Q: The target is the bacterial sulfur carrier protein ThiS: MRVRYGQQEYEFAERMSVRKLLERLGVLPETVVVVRNEEIVTEDEMLDINDEVELIRVVSGGRAGV

The starting antibody Fv, numbered sequentially along each chain, is: VH: QVQLQESGPGLVKPSETLSLTCTVSGGSVSIGISIWGWIRQPPGKGLEWIGSILNPSFINYNPSLKSRVTISVDTSKNQFSLKMNSMTAADTAVYYCARIKGRYRRDSGGKLDIWFEYWGQGTLVTVSS VL: QSALTQPPSVSGAPGQRVAISCTGSSANIGSGNDVHWYQQLPRTAPKLLIYGNDERASGVPDRFSGSQSGTSASLVITGLQPEDEADYFCQSYDDSLGRIVFGTGTKVTVL

Predicted structure:
Amino acid sequence: MRVRYGQQEYEFAERMSVRKLLERLGVLPETVVVVRNEEIVTEDEMLDINDEVELIRVVSGGRAGV
Amino acid sequence: QVQLQESGPGLVKPSETLSLTCTVSGGSVSIGISIWGWIRQPPGKGLEWIGSILNPSFINYNPSLKSRVTISVDTSKNQFSLKMNSMTAADTAVYYCARIKGRYRRDSGGKLDIWFEYWGQGTLVTVSS
Amino acid sequence: QSALTQPPSVSGAPGQRVAISCTGSSANIGSGNDVHWYQQLPRTAPKLLIYGNDERASGVPDRFSGSQSGTSASLVITGLQPEDEADYFCQSYDDSLGRIVFGTGTKVTVL
């Protein structure tokens, strides 16, 4: 999977849960919204090898109103 | 399948604080990525968004209510909550909790768009002396 | 002065087609914000019908369809059934108001 987090990019050649991904990256779950292929996903959902994943931070995201 | 149930008082006196709780079954309320919302509907009227929580750093409120509303989660009870201060007769409504789904579009500056996938049955709150 | 305006009511006989408009502005639908639709049967909670302008929620019959063009959206019910008698609400986000907005609601009556 390809993972974007601000200016950082990562690649993983394995299937894992959102929770496991955040653990590997040292990212606190309460600081991000996780998006898989443009859809918001929760901690227990699975990420596959071909997924495009983005971690959106409140501070860097600046998105209001939802 | 996720199920939602509102609980709290049906009657609140003017100027007092409303406290409602939504209990989630068939799914988890986590501190991290938690996608829950509150909506209300005055009797015989339309729907009004109160607020949404996507995680502790992504809590958004209707600007017209923001000064008196707080949304929070309690992962140990698998619940999330609404508090609304300074209740008036205009706040009489059916209050719904809901689970959110959302989409993020990276182009055009990135837009986070949400909708309410599952709703609780609603609870009527009447503000009367 | 609602951000999303719907006709107060529409009606049709069983088997007919009805359309419900959701009229917005450049601040909401016209700025590329998606439209979602809810059905509210009498004395029940709203239920998601359409999300992302035109995508049906799970279990929604294909006689319900949504579309968006310009600053407006439409919900179409073909093959109208007695159980379709309900209130229908659109939803979008308004960039100027900084909030989620719901349409004024439309009562569908089956004759």

A: Every structure and change in binding discussed here is computed from a model, not measured.

Q: With H: and L: marking the antibody's heavy and light chains, and target residues unprefixed, what do H:Arg106→Gly and H:Gly109→Arg do?

A: This mutant ranks worse, so the starting design stays as the parent sequence. In CDR-H3, H:Arg106 loses its salt bridge to Glu54, and position 109 loses its backbone hydrogen bond to Arg63. Neither replacement makes steady contact, and these losses probably outweigh removing a positive charge near Arg4.

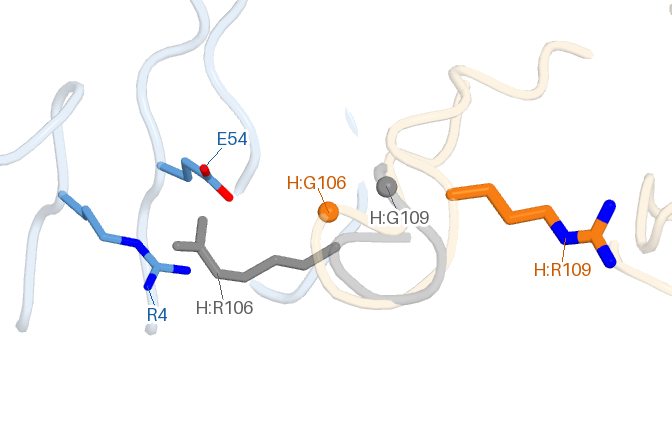
H:Arg106→Gly and H:Gly109→Arg near Arg4 and Glu54, with old side chains gray, new ones orange and target residues blue. Only one of the repeated predictions is pictured each time, with dashes for its possible hydrogen bonds; the discussion ignores those that don't recur across predictions.

Q: What about H:Gly102→Gln with H:Arg105→Tyr?

A: The pair ranks far worse. In the parent sequence, H:Gly102 hydrogen-bonds backbone to backbone with Ile40, while H:Arg105 only grazes Glu38. A side chain at 102 may obstruct that close approach, but the mutant cannot be placed reliably.

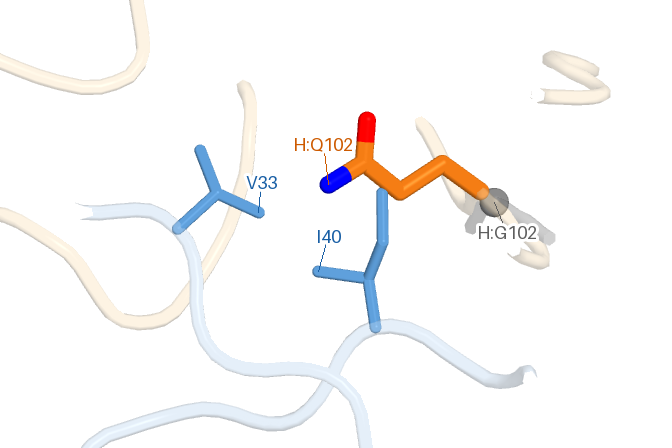
H:Gly102→Gln, overlaid on the parent pose, near Val33 and Ile40.

Q: And H:Ser57→Gly with H:Arg103→Lys?

A: Predicted affinity is essentially unchanged, and the parent sequence stays. The CDR-H2 serine's hydrogen bond to the Glu30 backbone disappears, as does the bond from H:Ser30 to Glu43. Lysine still rests against Glu38 but lacks arginine's salt bridge to Glu39. These polar links therefore seem dispensable here.

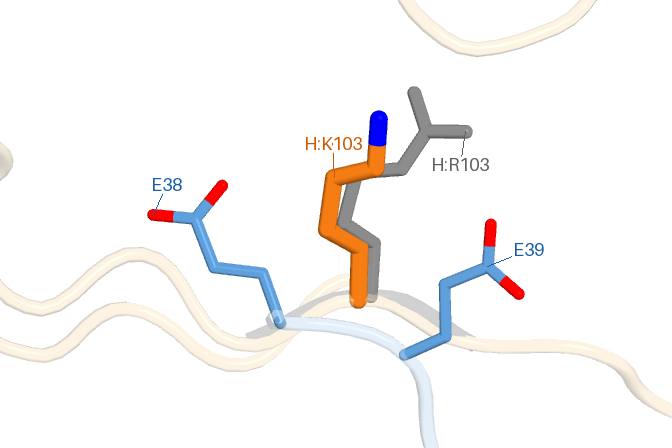
H:Arg103→Lys beside Glu38 and Glu39.

Q: How do H:Arg99→Gln and L:Tyr93→Ile fare?

A: They underperform badly in silico, with no dependable pose. H:Arg99 only brushes Thr42, whereas L:Tyr93 in CDR-L3 lies against Gly65 and Val66 and hydrogen-bonds to the Gly65 backbone. Losing that hold on the target's tail is a plausible cause, though neither substitution is tested alone.

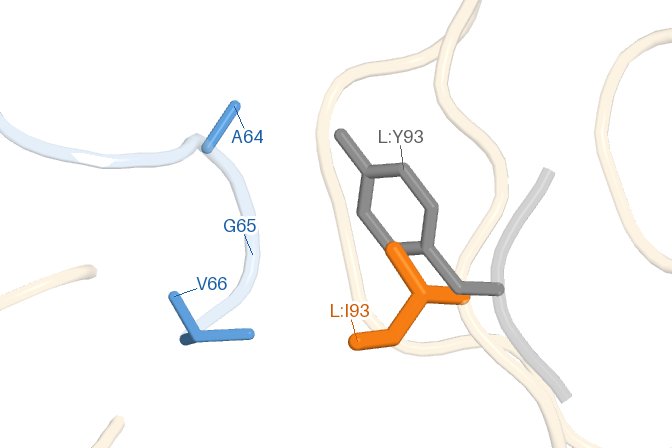
L:Tyr93→Ile near Ala64, Gly65 and Val66.

Q: What happens with H:Asn55→Asp and H:Ile114→Gln?

A: Predicted affinity decreases sharply, and the binding geometry is uncertain. H:Asn55 normally sits against Glu30 and hydrogen-bonds to the Val32 backbone, while H:Ile114 in CDR-H3 touches Val66. Aspartate could repel Glu30, and polar glutamine may suit the valine poorly.

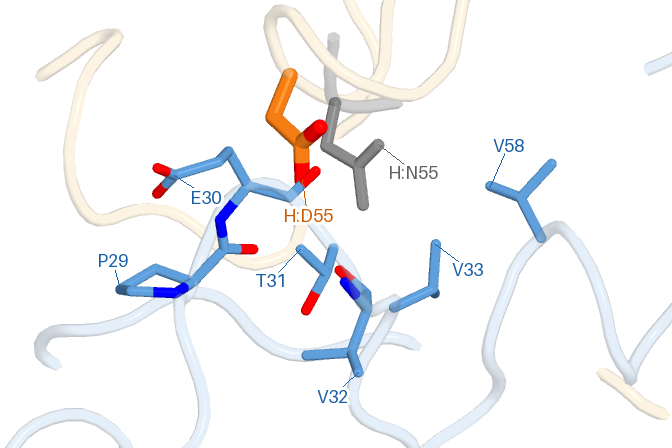
H:Asn55→Asp, overlaid on the parent pose, near Glu30 and Val32.

Q: What of H:Leu54→Arg with H:Arg103→Ile?

A: This mutant ranks far worse and has no convincing placement. It puts a charge where H:Leu54 in CDR-H2 meets hydrophobic Val33, and removes one where H:Arg103 meets acidic Glu38 and Glu39. Either mismatch could contribute.

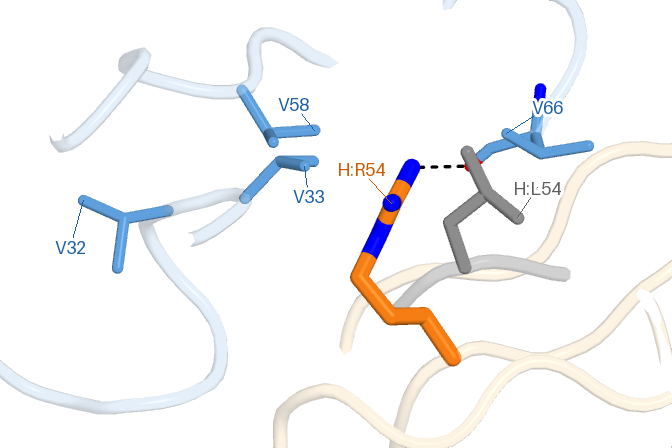
H:Leu54→Arg near Val32, Val33, Val58 and Val66.

Q: And H:Asn55→Val with H:Asn60→Ser?

A: These are expected to hurt greatly. Valine keeps the Glu30 contact but loses the bond to Val32; like aspartate, it lacks a side-chain hydrogen-bond donor. Serine only skims Val66, where H:Asn60 bonded to the backbone and also touched Gly65. Elsewhere, H:Lys111 approaches the like-charged Arg63, possibly adding to the cost.

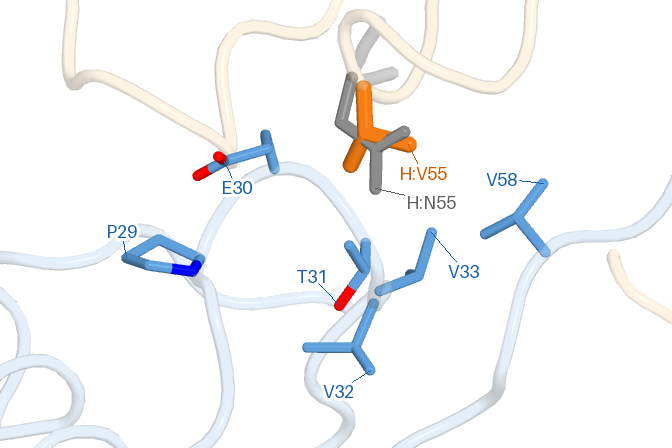
H:Asn55→Val near Glu30, Val32 and Val58.

Q: How does H:Gly109→Asp with H:Leu112→Glu compare?

A: It underperforms in silico. Position 109 loses its backbone bond to Arg63, and glutamate at 112 lies against Arg63 instead of Ile40 and Val66. The antibody shifts, with H:Lys101 replacing H:Arg103 as the salt-bridge partner of Glu39. A charge seems ill suited to leucine's hydrophobic site.

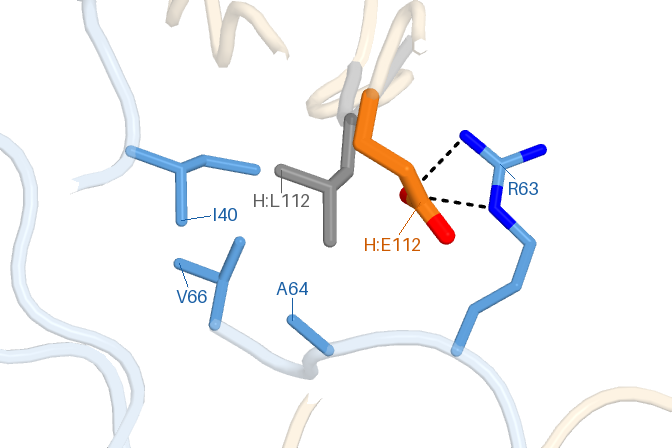
H:Leu112→Glu with Ile40, Arg63 and Val66.

Q: What do H:Ile31→Phe and H:Gly102→Leu give?

A: They bring a large decrease in predicted affinity, without a trustworthy pose. H:Ile31 in CDR-H1 has no stable contact to lose, so suspicion again falls on crowding where H:Gly102 pairs with the Ile40 backbone.

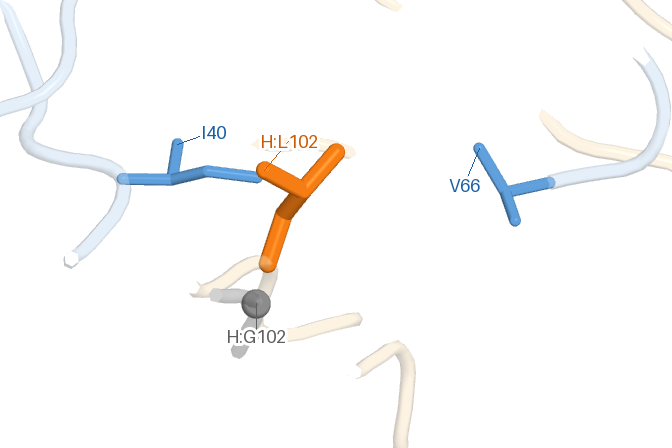
H:Gly102→Leu, overlaid on the parent pose, near Ile40 and Val66.

Q: What about H:Ile33→Ser with H:Ile35→Phe?

A: This mutant ranks better and becomes the parent sequence. In CDR-H1, phenylalanine spreads across Ile40, Val41 and Thr42, where isoleucine reached only Thr42. Serine keeps position 33 against Thr42 but gives up Val34 and Glu43, and H:Leu112 leaves Ile40. The ring's broader hydrophobic coverage may explain the gain, perhaps with serine making room.

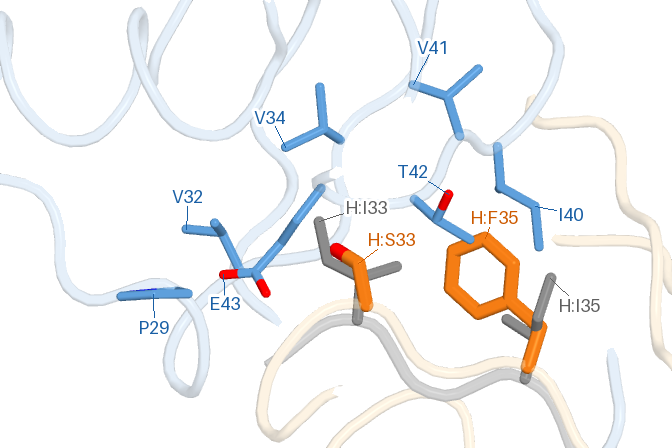
H:Ile33→Ser and H:Ile35→Phe near Val34, Ile40, Val41, Thr42 and Glu43.

Q: And H:Gly102→Asp with H:Lys111→Glu?

A: The pair ranks far worse than the new parent sequence, and its pose is unresolved. H:Lys111 has only glancing contact with Arg63 and Val66. Aspartate may disrupt the backbone pairing with Ile40, and both substitutions add negative charge to a loop facing Glu38 and Glu39.

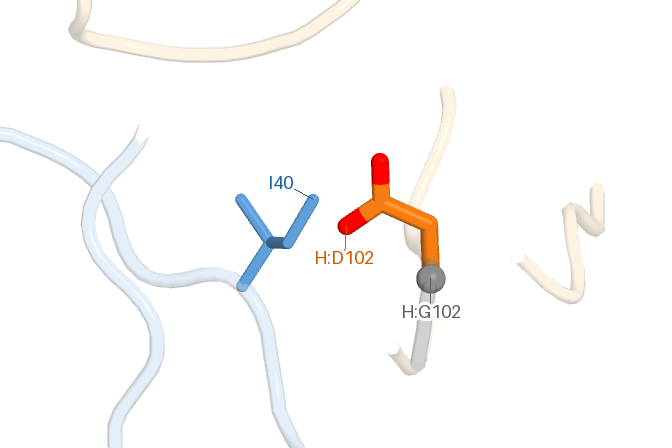
H:Gly102→Asp beside Ile40.

Q: How do H:Phe58→Ile and L:Tyr93→Ser fare?

A: Predicted affinity drops steeply. H:Phe58 in CDR-H2 spans Val33, Arg57 and Val58, but isoleucine retains only Val58. Serine loses the tyrosine's contacts with Ala64, Gly65 and Val66, and the antibody moves. The smaller side chains apparently cannot cover what the rings did.

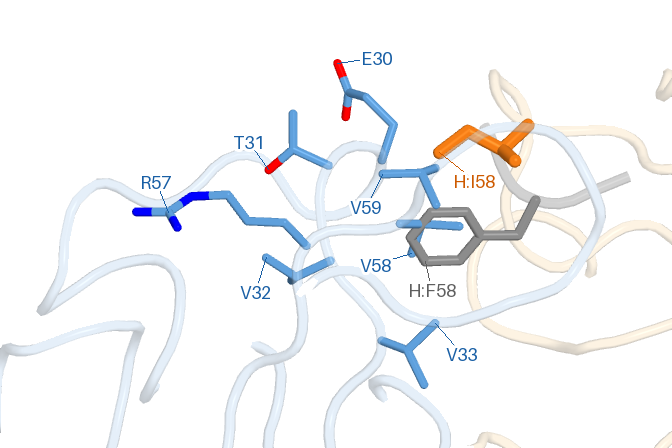
H:Phe58→Ile near Val33, Arg57 and Val58.

Q: What about H:Phe58→Trp with H:Ile114→Phe?

A: This mutant underperforms by a wide margin in silico. Tryptophan trades Arg57 for Gly62 and Arg63, while phenylalanine trades Gly65 for Ile40. The pose shifts, gaining light-chain backbone bonds to Gly65 but breaking the links from H:Asn55 to Val32, H:Arg103 to Glu39 and H:Leu112 to Val66. The added bulk may displace a better arrangement.

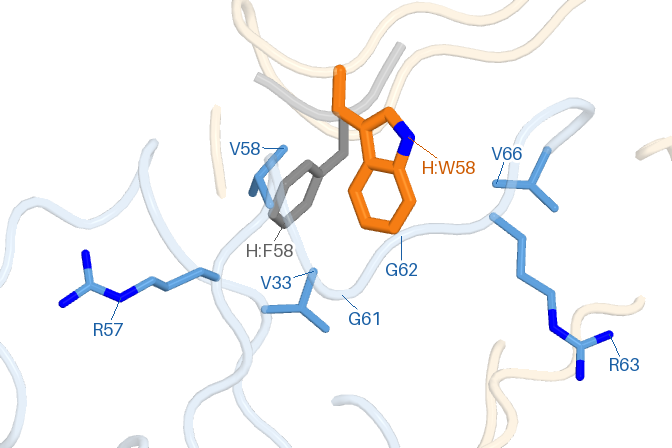
H:Phe58→Trp near Val33, Arg57, Val58, Gly62 and Arg63.

Q: What follows from H:Gly32→Trp and H:Phe35→Trp?

A: They rank far worse. Where glycine hardly met the target, H:Trp32 reaches Val18, Leu22, Pro29 and Thr42 and hydrogen-bonds to Glu43. H:Trp35 keeps Ile40 but exchanges Val41 and Thr42 for Val33, and H:Asp107 nears the like-charged Glu38. These contacts do not clearly explain so large a decline.

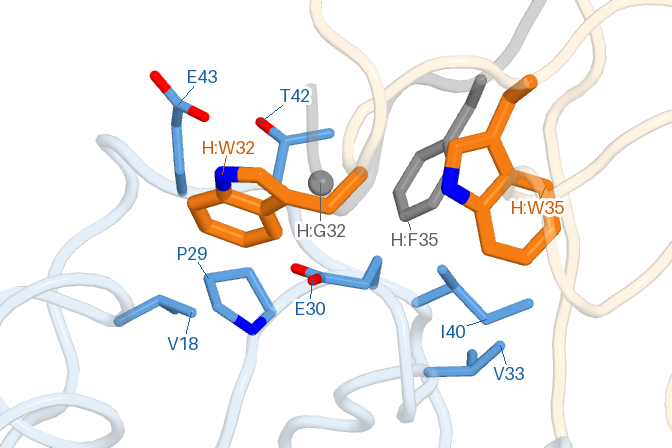
H:Gly32→Trp and H:Phe35→Trp with Val18, Pro29, Val33, Ile40, Thr42 and Glu43.

Q: And H:Lys111→Glu with H:Ile114→Asn?

A: The combination is expected to hurt severely, and no reliable complex emerges. H:Lys111 is peripheral, but H:Ile114 rests against Gly65 and Val66. Glutamine, phenylalanine and asparagine at 114 all occur in much poorer mutants, suggesting that both shape and hydrophobicity matter, although each has a companion substitution.

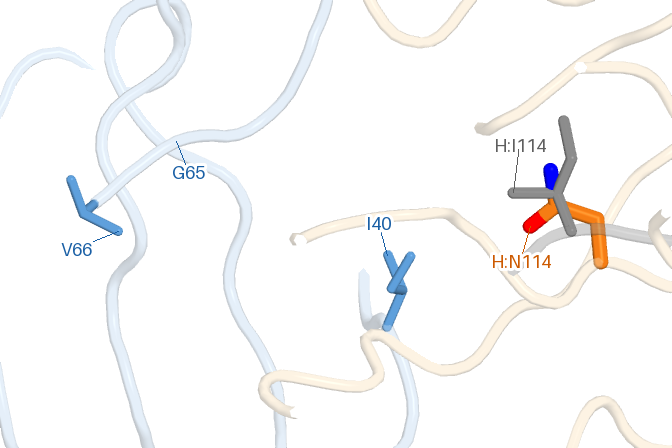
H:Ile114→Asn near Ile40, Gly65 and Val66.

Q: How about H:Gly102→Ile with H:Gly110→Ala?

A: This mutant ranks far worse, with its position on the target left uncertain. H:Gly110 makes no consistent contact in this parent sequence. A branched side chain at 102 plausibly blocks the backbone bond to Ile40, in keeping with the other replacements there.

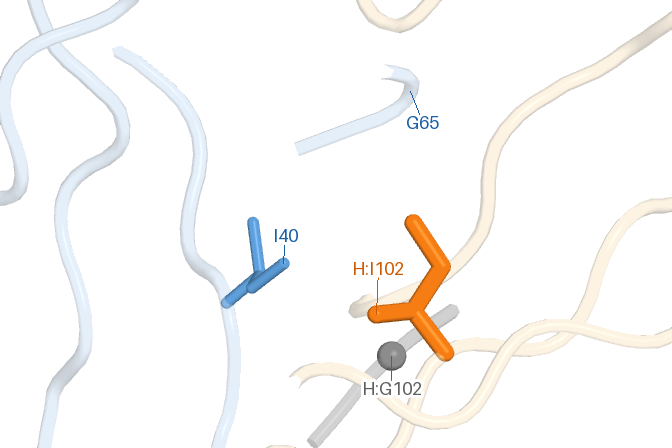
H:Gly102→Ile near Ile40 and Gly65.

Q: What do H:Leu112→Phe and H:Asp113→Tyr do?

A: They outperform the parent sequence in silico, and both are kept. Leucine touched only Val66; phenylalanine reaches Val33, Ile40 and Ile56 while its backbone hydrogen-bonds to that of Val66. Tyrosine settles against Val66, which aspartate merely brushed. H:Ile31 gains Glu30 and H:Asn55 gains Pro29 and Val58, though H:Leu54 leaves Val33. Fuller burial of hydrophobic surface probably helps, but the credit belongs to the pair.

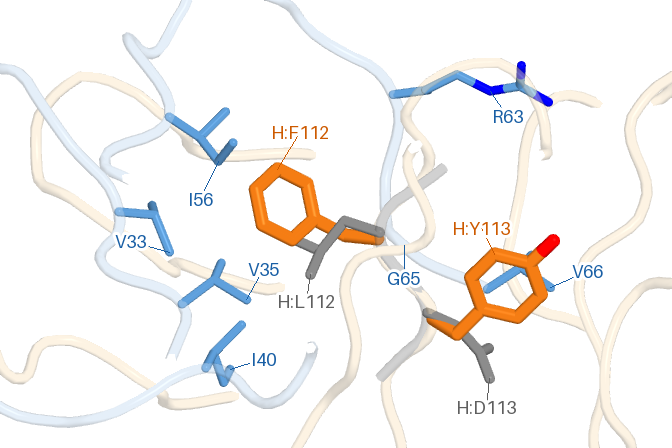
H:Leu112→Phe and H:Asp113→Tyr with Val33, Ile40, Ile56 and Val66.

Q: Which design ranks best overall?

A: The one carrying H:Ile33→Ser, H:Ile35→Phe, H:Leu112→Phe and H:Asp113→Tyr. It ranks far better than the start, with moderate confidence in its predicted interface. Its sequence is: VH: QVQLQESGPGLVKPSETLSLTCTVSGGSVSIGSSFWGWIRQPPGKGLEWIGSILNPSFINYNPSLKSRVTISVDTSKNQFSLKMNSMTAADTAVYYCARIKGRYRRDSGGKFYIWFEYWGQGTLVTVSS VL: QSALTQPPSVSGAPGQRVAISCTGSSANIGSGNDVHWYQQLPRTAPKLLIYGNDERASGVPDRFSGSQSGTSASLVITGLQPEDEADYFCQSYDDSLGRIVFGTGTKVTVL

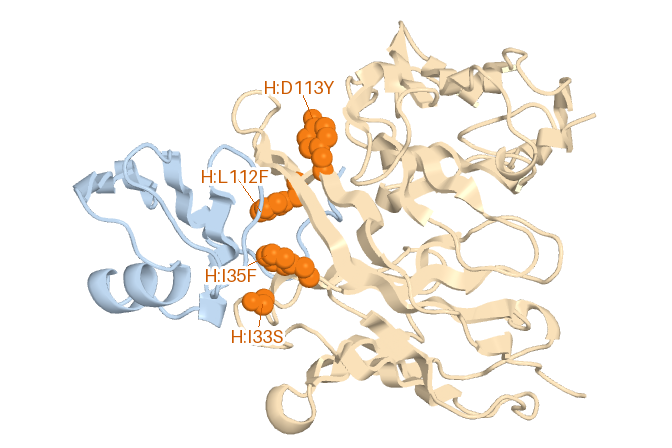
The whole final complex, with the target pale blue, the antibody pale orange and side chains that differ from the start as orange spheres.

Q: What does this target want from a binder?

A: The predictions favor aromatic side chains on its hydrophobic surface: H:Phe35 across Ile40 to Thr42, H:Phe112 against Val33, Ile40 and Ile56, H:Phe58 on Val58, and H:Tyr113 and L:Tyr93 on the tail around Val66. They also favor keeping glycine at H:102 for backbone pairing with Ile40, asparagine at H:55 for bonding to the target's backbone, and isoleucine at H:114. The best design retains H:Tyr104 against Val35 and Ile56, and positive charges facing Glu39 and Glu54, although lysine appears tolerated at H:103.

The predictions disfavor side chains at H:102, charged or polar replacements at H:54, H:112 and H:114, and loss of the rings at H:58 and L:93. Bulk alone is not enough, since mutants with tryptophan at H:32, H:35 or H:58 rank far worse despite new contacts. Because the substitutions all come in pairs, each single-position preference remains an inference.